# Side-chain edits in a minibinder against a glutaredoxin

The surface covered by the binder was a compact patch on a glutaredoxin protein, where a loop ran into a helix. The loop supplied a threonine and a cysteine, and the helix presented a glycine, a tryptophan and a leucine alongside a polar arginine and glutamine.

Target sequence: MEKITGRNAGEIKLYALSTCGWCRLTRQLLAELGVAYEFEYVDLLTGDERAKALKALAALNPSSSFPTMVIRGNKVIIGYKEAEIREVLKA

Starting sequence of the 69-residue minibinder: SFKETVRGAAEAAKENADKMTPEEKEDAYLAIMKLAVKEVDEENEEDQALLQKIMDSDDFEELLEVLLS

In silico complex, binder last:
Amino acid sequence: MEKITGRNAGEIKLYALSTCGWCRLTRQLLAELGVAYEFEYVDLLTGDERAKALKALAALNPSSSFPTMVIRGNKVIIGYKEAEIREVLKA
Amino acid sequence: SFKETVRGAAEAAKENADKMTPEEKEDAYLAIMKLAVKEVDEENEEDQALLQKIMDSDDFEELLEVLLS
Repeated sequence: MEKITGRNAGEIKLYALSTCGWCRLTRQLLAELGVAYEFEYVDLLTGDERAKALKALAALNPSSSFPTMVIRGNKVIIGYKEAEIREVLKA
Repeated sequence: SFKETVRGAAEAAKENADKMTPEEKEDAYLAIMKLAVKEVDEENEEDQALLQKIMDSDDFEELLEVLLS
């Protein structure tokens, strides 16, 4: 995953598509909040990396929709949920 | 209306496009997408269809084609 620096609000992983407007808005929100996170553009992965990412995504979100965010390994936010993301990630 | 609101923003951005840097175009693109998310009527199927086209656009130029063509 690509790592984005920022304040440590816990482990944040974002599964995204490079061509997805909702995913871009989610990344803009994370940048506005200034949090460190990791993300993957699954559509840009190939081979074993893509298969691994899709398997991980399916375990977290059976619909495998984008974006899907995992916070501290136990909170899954599916879609662009601005209010929920702001609440969970505020200091 | 939702359509008039997002088209108005797109028209304003297009009018200034020749003076904009690539970074400014990206900012305008994201701003229009954010406006669309805030203004859409979740119960209006036509607004939802247009919103999907907006969210599927790849950049500033494609977004203008979606809204102004």

In the starting model, binder residues Met33, Val37, Leu51 and Met55, on the second and third helices, lay over the target's Gly21, Trp22 and Leu25. A script chose the edits, and each step was applied to, and compared with, the working design, meaning the best design up to that point. All structures and outcomes reflected how a structure prediction model saw the interface, and none came from a laboratory measurement.

## The chain end and the helical face

The first step put asparagine in place of Ser69, the binder's last residue, which had no steady contact with the target. The modelled interface was essentially unchanged, and the edit was not kept. Asparagine likewise found no lasting partner.

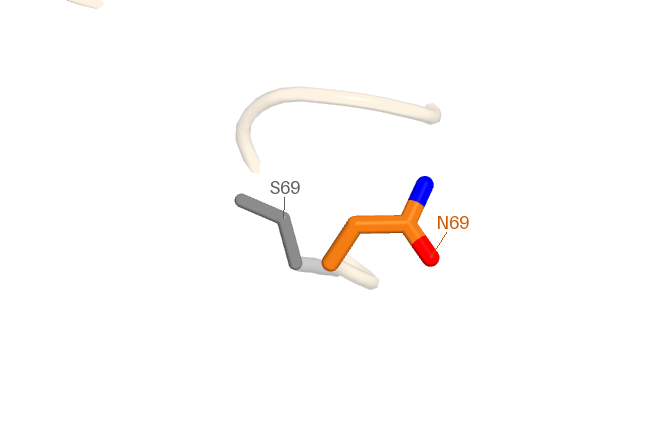
Asparagine (orange) in place of binder Ser69 (gray), with no target residue, blue in other close-ups, near enough to be drawn. These views use one predicted model apiece and draw its polar contacts as dashes; the description keeps to bonds found in a majority of the models.

The next step combined isoleucine in place of Met33, threonine in place of Met55 and tryptophan in place of Asp59. Both methionines had rested against target Gly21 and Leu25, and Met55 also met Trp22 and formed a backbone-to-backbone hydrogen bond with Gly21. Asp59, in a binder loop, only grazed target Arg24. The calculation disfavored the combination, which was dropped. The variant could not be placed reliably on the target. Shorter, branched side chains may have lacked methionine's reach, but no single edit could be blamed.

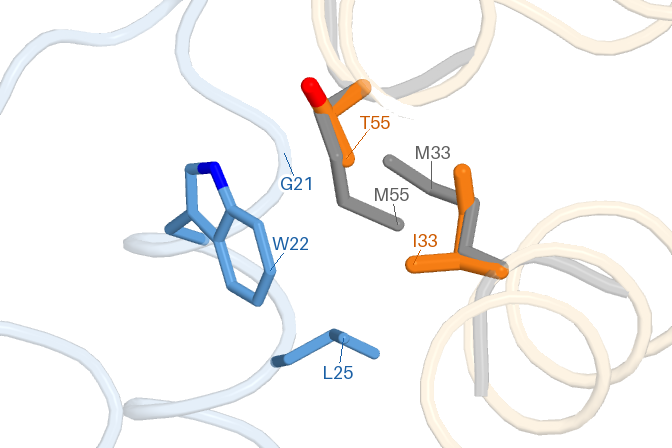
Threonine in place of Met55 and isoleucine in place of Met33, overlaid on the earlier pose beside target Gly21, Trp22 and Leu25.

Phenylalanine in place of Leu51, tryptophan in place of Met55 and glutamate in place of Asp59 were then tried together. Leu51 and Met55 had both leaned on target Trp22 from the third helix, while Asp59 lay at the fringe of target Arg24. The modelled interface deteriorated, and the starting design stayed. No dependable binding arrangement emerged. Added aromatic rings could have crowded the surface around the target's tryptophan, although the edits were not tested separately.

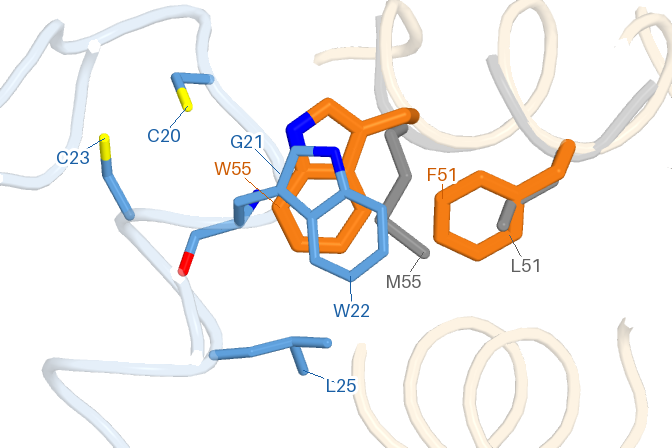
Tryptophan in place of Met55 and phenylalanine in place of Leu51, overlaid on the earlier pose with target Cys20, Gly21, Trp22, Cys23 and Leu25.

Another step introduced tyrosine in place of Leu30, methionine in place of Lys34 and glutamate in place of Leu51. On the second helix, Leu30 had touched target Gln28 and Lys34 had formed a salt bridge with target Glu32, while Leu51 sat against target Trp22. This set was disfavored by the calculation and discarded. The binder's position became uncertain. Putting a charge in a nonpolar contact was one plausible cost, since a buried carboxylate gives up its surrounding water, but the other edits may also have contributed.

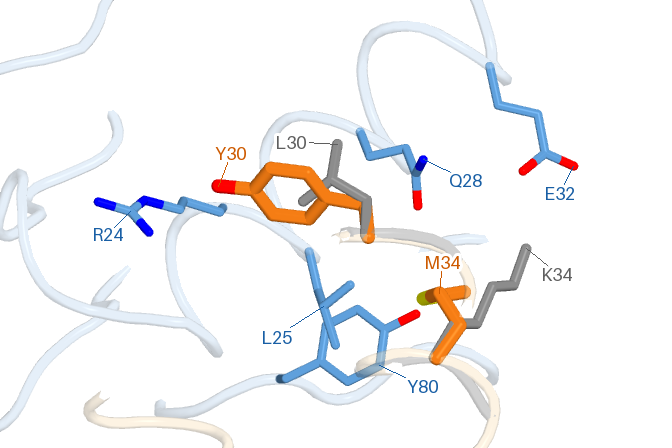
Tyrosine in place of Leu30 and methionine in place of Lys34, overlaid on the earlier pose with target Arg24, Leu25, Gln28, Glu32 and Tyr80.

## Around the target's Arg24

Alanine in place of Ser57 altered a binder loop residue that had only brushed target Thr19 and Arg24. The calculation showed no clear preference, so serine remained. Alanine still skimmed Arg24, suggesting that the serine hydroxyl had contributed little.

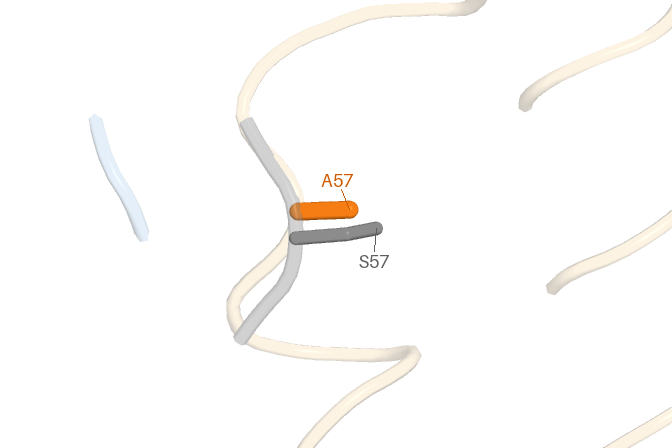
Alanine in place of binder Ser57, with no target residue near enough to be drawn.

Threonine in place of Tyr29 came next, on the second helix. The tyrosine had lain against target Arg24 and hydrogen-bonded to it. The modelled interface improved greatly, and this variant became the working design. Thr29 itself scarcely reached the arginine, but binder Glu26 now formed a salt bridge with it. Removing the ring probably gave the arginine room to meet a complementary charge. A residue could thus make respectable contacts and still, apparently, obstruct a better arrangement.

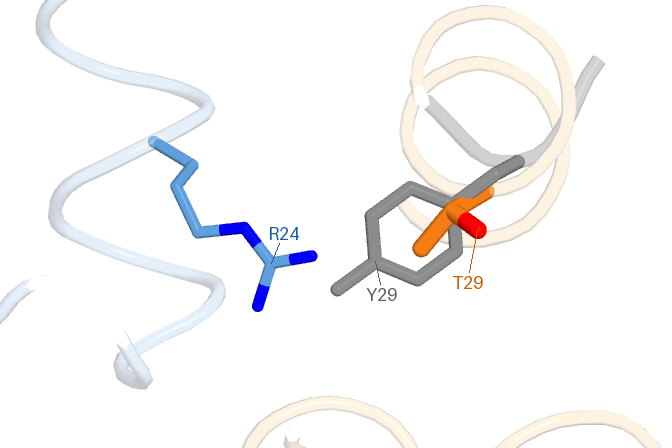
Threonine in place of binder Tyr29, beside target Arg24.

Alanine in place of Ser57 was tried again on this new background, where the serine's backbone hydrogen-bonded to target Arg24. The modelled interface held steady, and the edit was not retained. Alanine made the same bond, as expected of an interaction that used main-chain atoms.

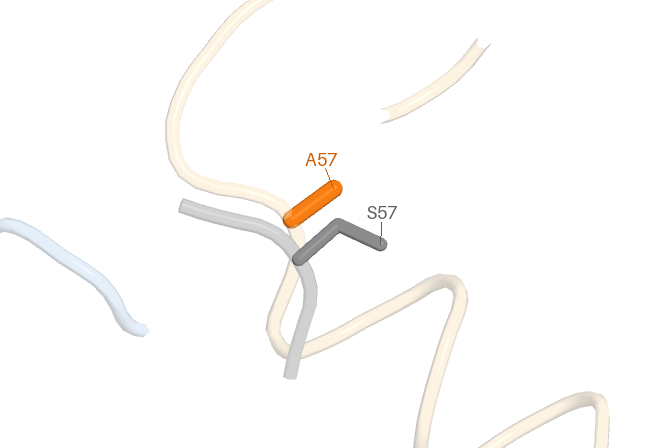
Alanine in place of Ser57 in the Thr29 binder, with no target residue close enough to appear.

## The methionines over the target's Gly21 and Leu25

Leucine in place of Met55 changed only the binder residue that spanned target Gly21, Trp22 and Leu25 and bonded to the glycine's backbone. The calculation strongly disfavored it, and methionine stayed. The model no longer settled on a trustworthy placement. Because leucine is also hydrophobic and similar in size, shape was the likely difficulty. A flexible, unbranched methionine might fit against the target while letting the two backbones approach, whereas a forked side chain might hold them apart.

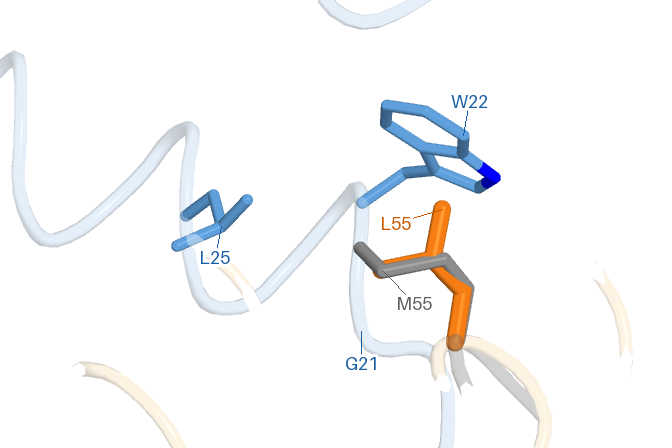
Leucine in place of binder Met55, overlaid on the earlier pose with target Gly21, Trp22 and Leu25.

The same exchange on the second helix put leucine in place of Met33, which had covered target Gly21 and Leu25. The modelled interface deteriorated, and the edit was set aside. Leucine touched the same target residues, so the contacts did not explain the result. A less snug fit of the branched side chain was one possibility.

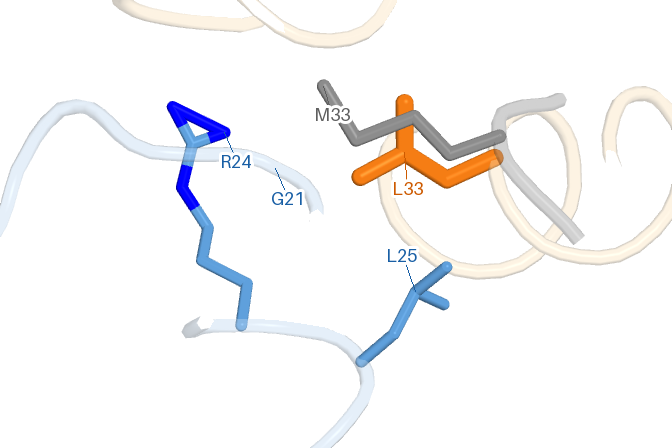
Leucine in place of binder Met33, near target Gly21, Arg24 and Leu25.

## The first helix and the flanks of the helical face

Lysine in place of Thr5 added a charge to the binder's first helix, at a position without stable target contact. The calculation was indifferent, and threonine was retained. The lysine did not engage the target either.

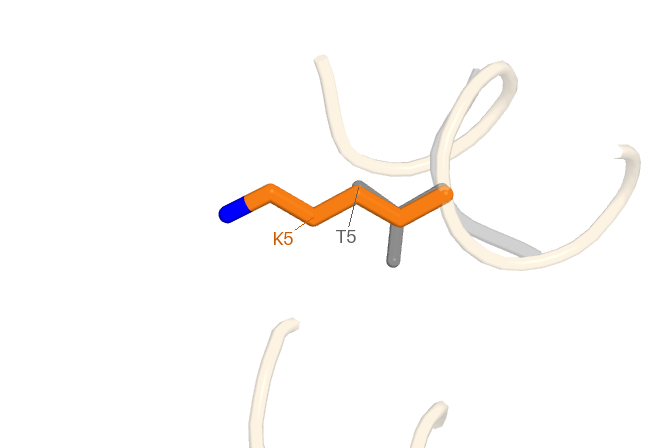
Lysine in place of binder Thr5, with no target residue within drawing range.

The following step placed arginine in place of Lys34, which in the working design rested on target Leu25. The modelled interface was neither clearly better nor worse, so lysine stayed. Arginine lay against target Gln28 and hydrogen-bonded to it. One contact seemed to have been traded for another of similar worth, with either long, positive side chain acceptable here.

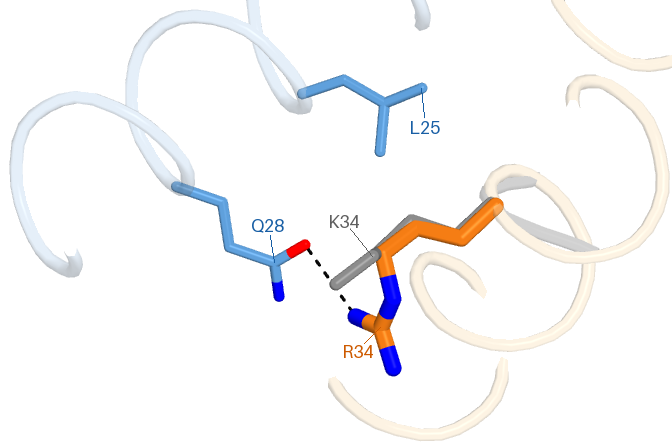
Arginine in place of binder Lys34, with target Leu25 and Gln28.

Glutamate in place of Lys34 was then joined by threonine in place of Leu51 and glutamate in place of Asp56. The original residues had met target Leu25, Trp22 and, marginally, Thr19, respectively. This combination was heavily disfavored by the calculation and was not carried forward. It yielded no reliable complex. Reversing the charge at binder position 34 might have repelled target Glu32, and threonine might have covered the tryptophan poorly, but their shares could not be separated.

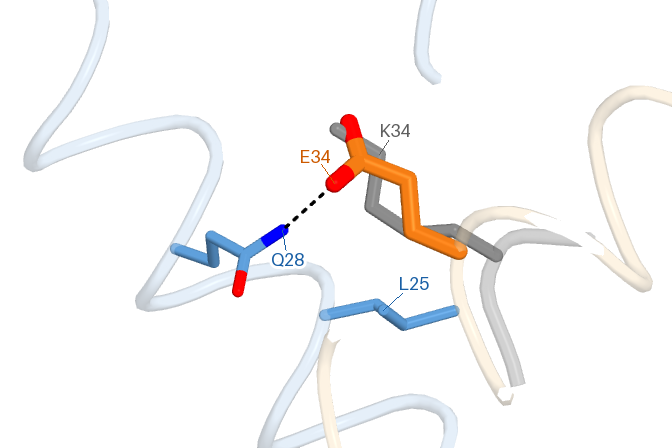
Glutamate in place of binder Lys34, with target Leu25 and Gln28.

## The edge at the target's Thr19 and Arg24

Asparagine in place of Asp58 removed the charge from a binder loop residue lying against target Thr19. The modelled interface stayed much as it was, and the edit was not adopted. Asparagine preserved the contact, which implied that the charge mattered little.

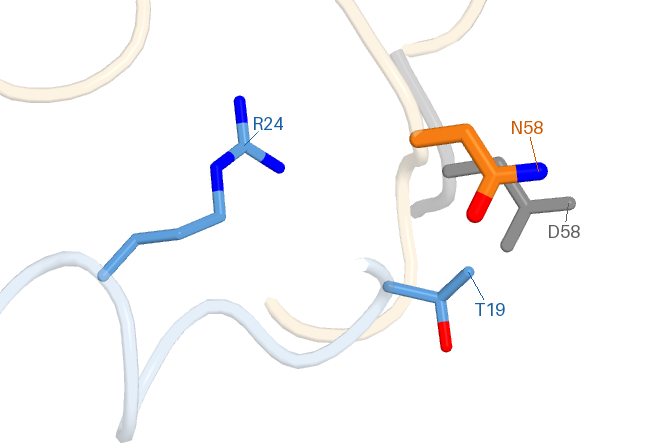
Asparagine in place of binder Asp58, beside target Thr19 and Arg24.

Alanine in place of Asp58 shortened that same neighbor of target Thr19 to a methyl group. The calculation favored this edit, and it joined Thr29 in the working design. Ala58 still touched Thr19, and its backbone hydrogen-bonded to target Arg24, as the aspartate's had in the starting model. Since neutral asparagine had brought no gain, a smaller, less polar side chain probably helped the loop settle against the target.

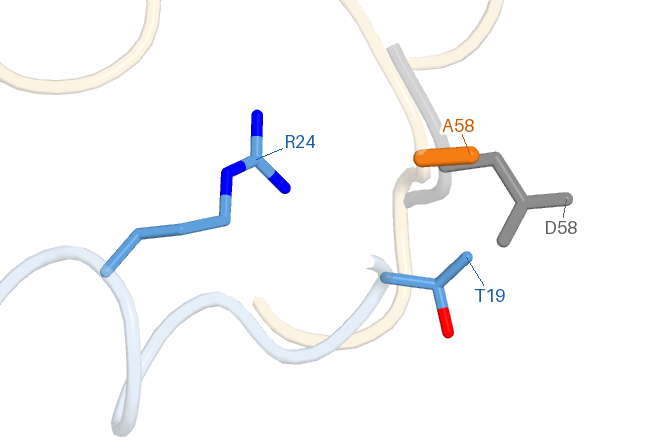
Alanine in place of binder Asp58, beside target Thr19 and Arg24.

The next edit was tryptophan in place of Thr29, whose contact with target Arg24 had been minimal. The modelled interface deteriorated sharply, and threonine was kept. Tryptophan did lie against the arginine, but binder Leu30 lost its contacts with target Leu25 and Gln28, and binder Ser57 lost its backbone hydrogen bond to Arg24. Together with the tyrosine result, this suggested that a large ring here gained local contact at the expense of its neighbors.

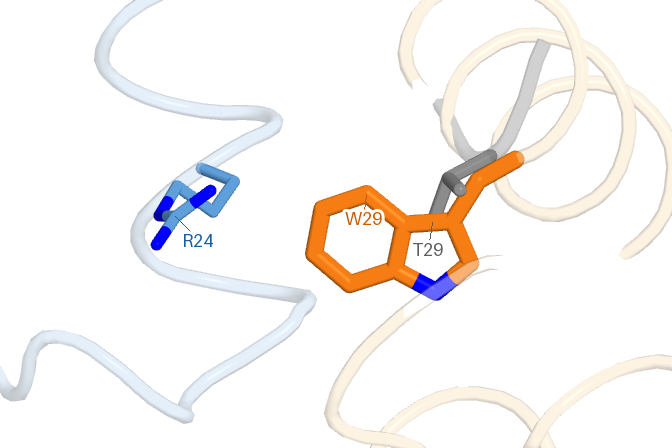
Tryptophan in place of binder Thr29, beside target Arg24.

## The first and second helices

One step brought together methionine in place of Phe2, glycine in place of Asp18 and arginine in place of Lys25. The first two sat on the binder's first helix and the third on its second, all without persistent target contact. The modelled interface improved, and all three edits entered the working design. None of the new residues engaged the target steadily, so contacts offered no explanation. An indirect effect on the binder's fold was conceivable, but no individual edit could be credited.

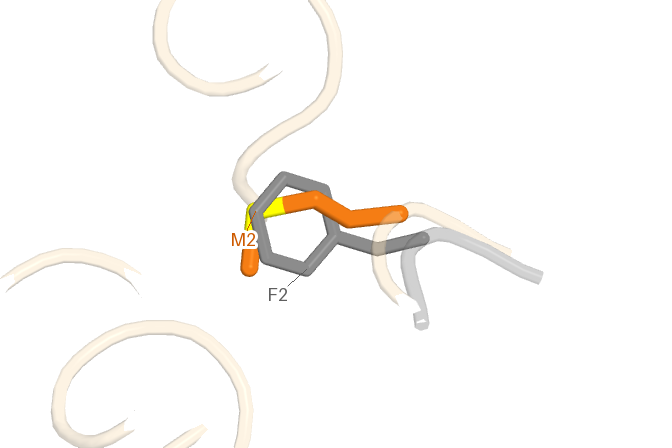
Methionine in place of binder Phe2, with no target residue near enough to be shown.

Along the second helix, arginine in place of Glu26 was combined with leucine in place of Lys34 and proline in place of Val37. Glu26 had held the salt bridge to target Arg24, Lys34 had touched target Leu25, and Val37 had met target Trp22. The calculation disfavored the set by a wide margin, leaving the working design intact. No convincing placement was found. Arginine would be expected to repel the target's arginine, and proline, lacking a backbone amide hydrogen, could have disrupted the helix, though neither effect was isolated.

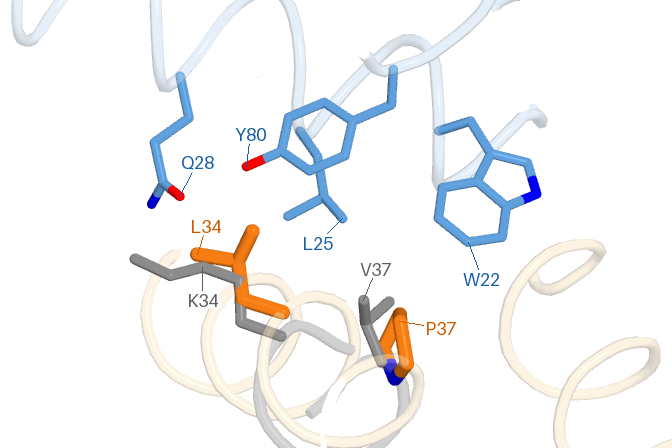
Leucine in place of Lys34 and proline in place of Val37, overlaid on the earlier pose with target Trp22, Leu25, Gln28 and Tyr80.

## The interface as a whole

The best design overall carried Met2, Gly18, Arg25, Thr29 and Ala58. It was strongly favored over the starting design, and its interface was predicted with confidence.

Final sequence: SMKETVRGAAEAAKENAGKMTPEEREDATLAIMKLAVKEVDEENEEDQALLQKIMDSADFEELLEVLLS

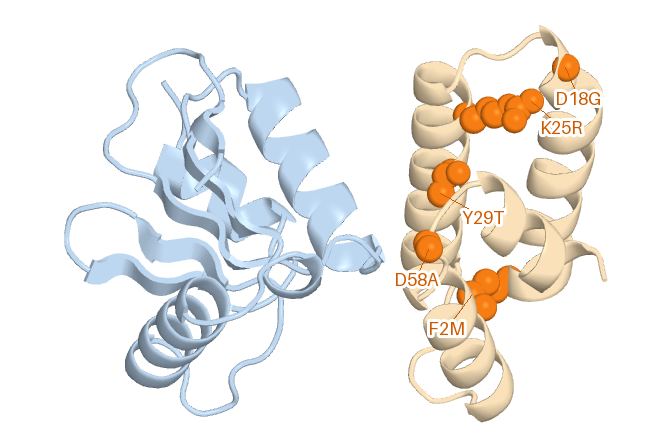
The whole final complex, with the target pale blue, the binder pale orange and the side chains that differ from the start as orange spheres.

The predictions favored a hydrophobic center over target Gly21, Trp22 and Leu25. Methionine was preferred to leucine at binder position 33 and especially at 55, whose backbone bonded to the target's glycine. Binder Val37 and Leu51 covered the tryptophan, and Leu30 met target Arg24, Leu25 and Gln28. These three were changed only in combinations, all disfavored, so the case for keeping them aliphatic was less direct. Binder position 34 accepted lysine or arginine.

At the polar edge, the predictions favored surrounding target Arg24 with an acidic side chain at binder position 26 and backbone hydrogen bonds from positions 57 and 58. Small side chains suited this region, with threonine at 29 and alanine at 58, the latter resting on target Thr19. The clearest things to avoid were a bulky aromatic ring at binder position 29 and branched replacements for the central methionines. On the weaker evidence of combined edits, the predictions also argued against charge reversals at 26 or 34, polar residues at 51, added rings at 51 and 55, and proline within the second helix.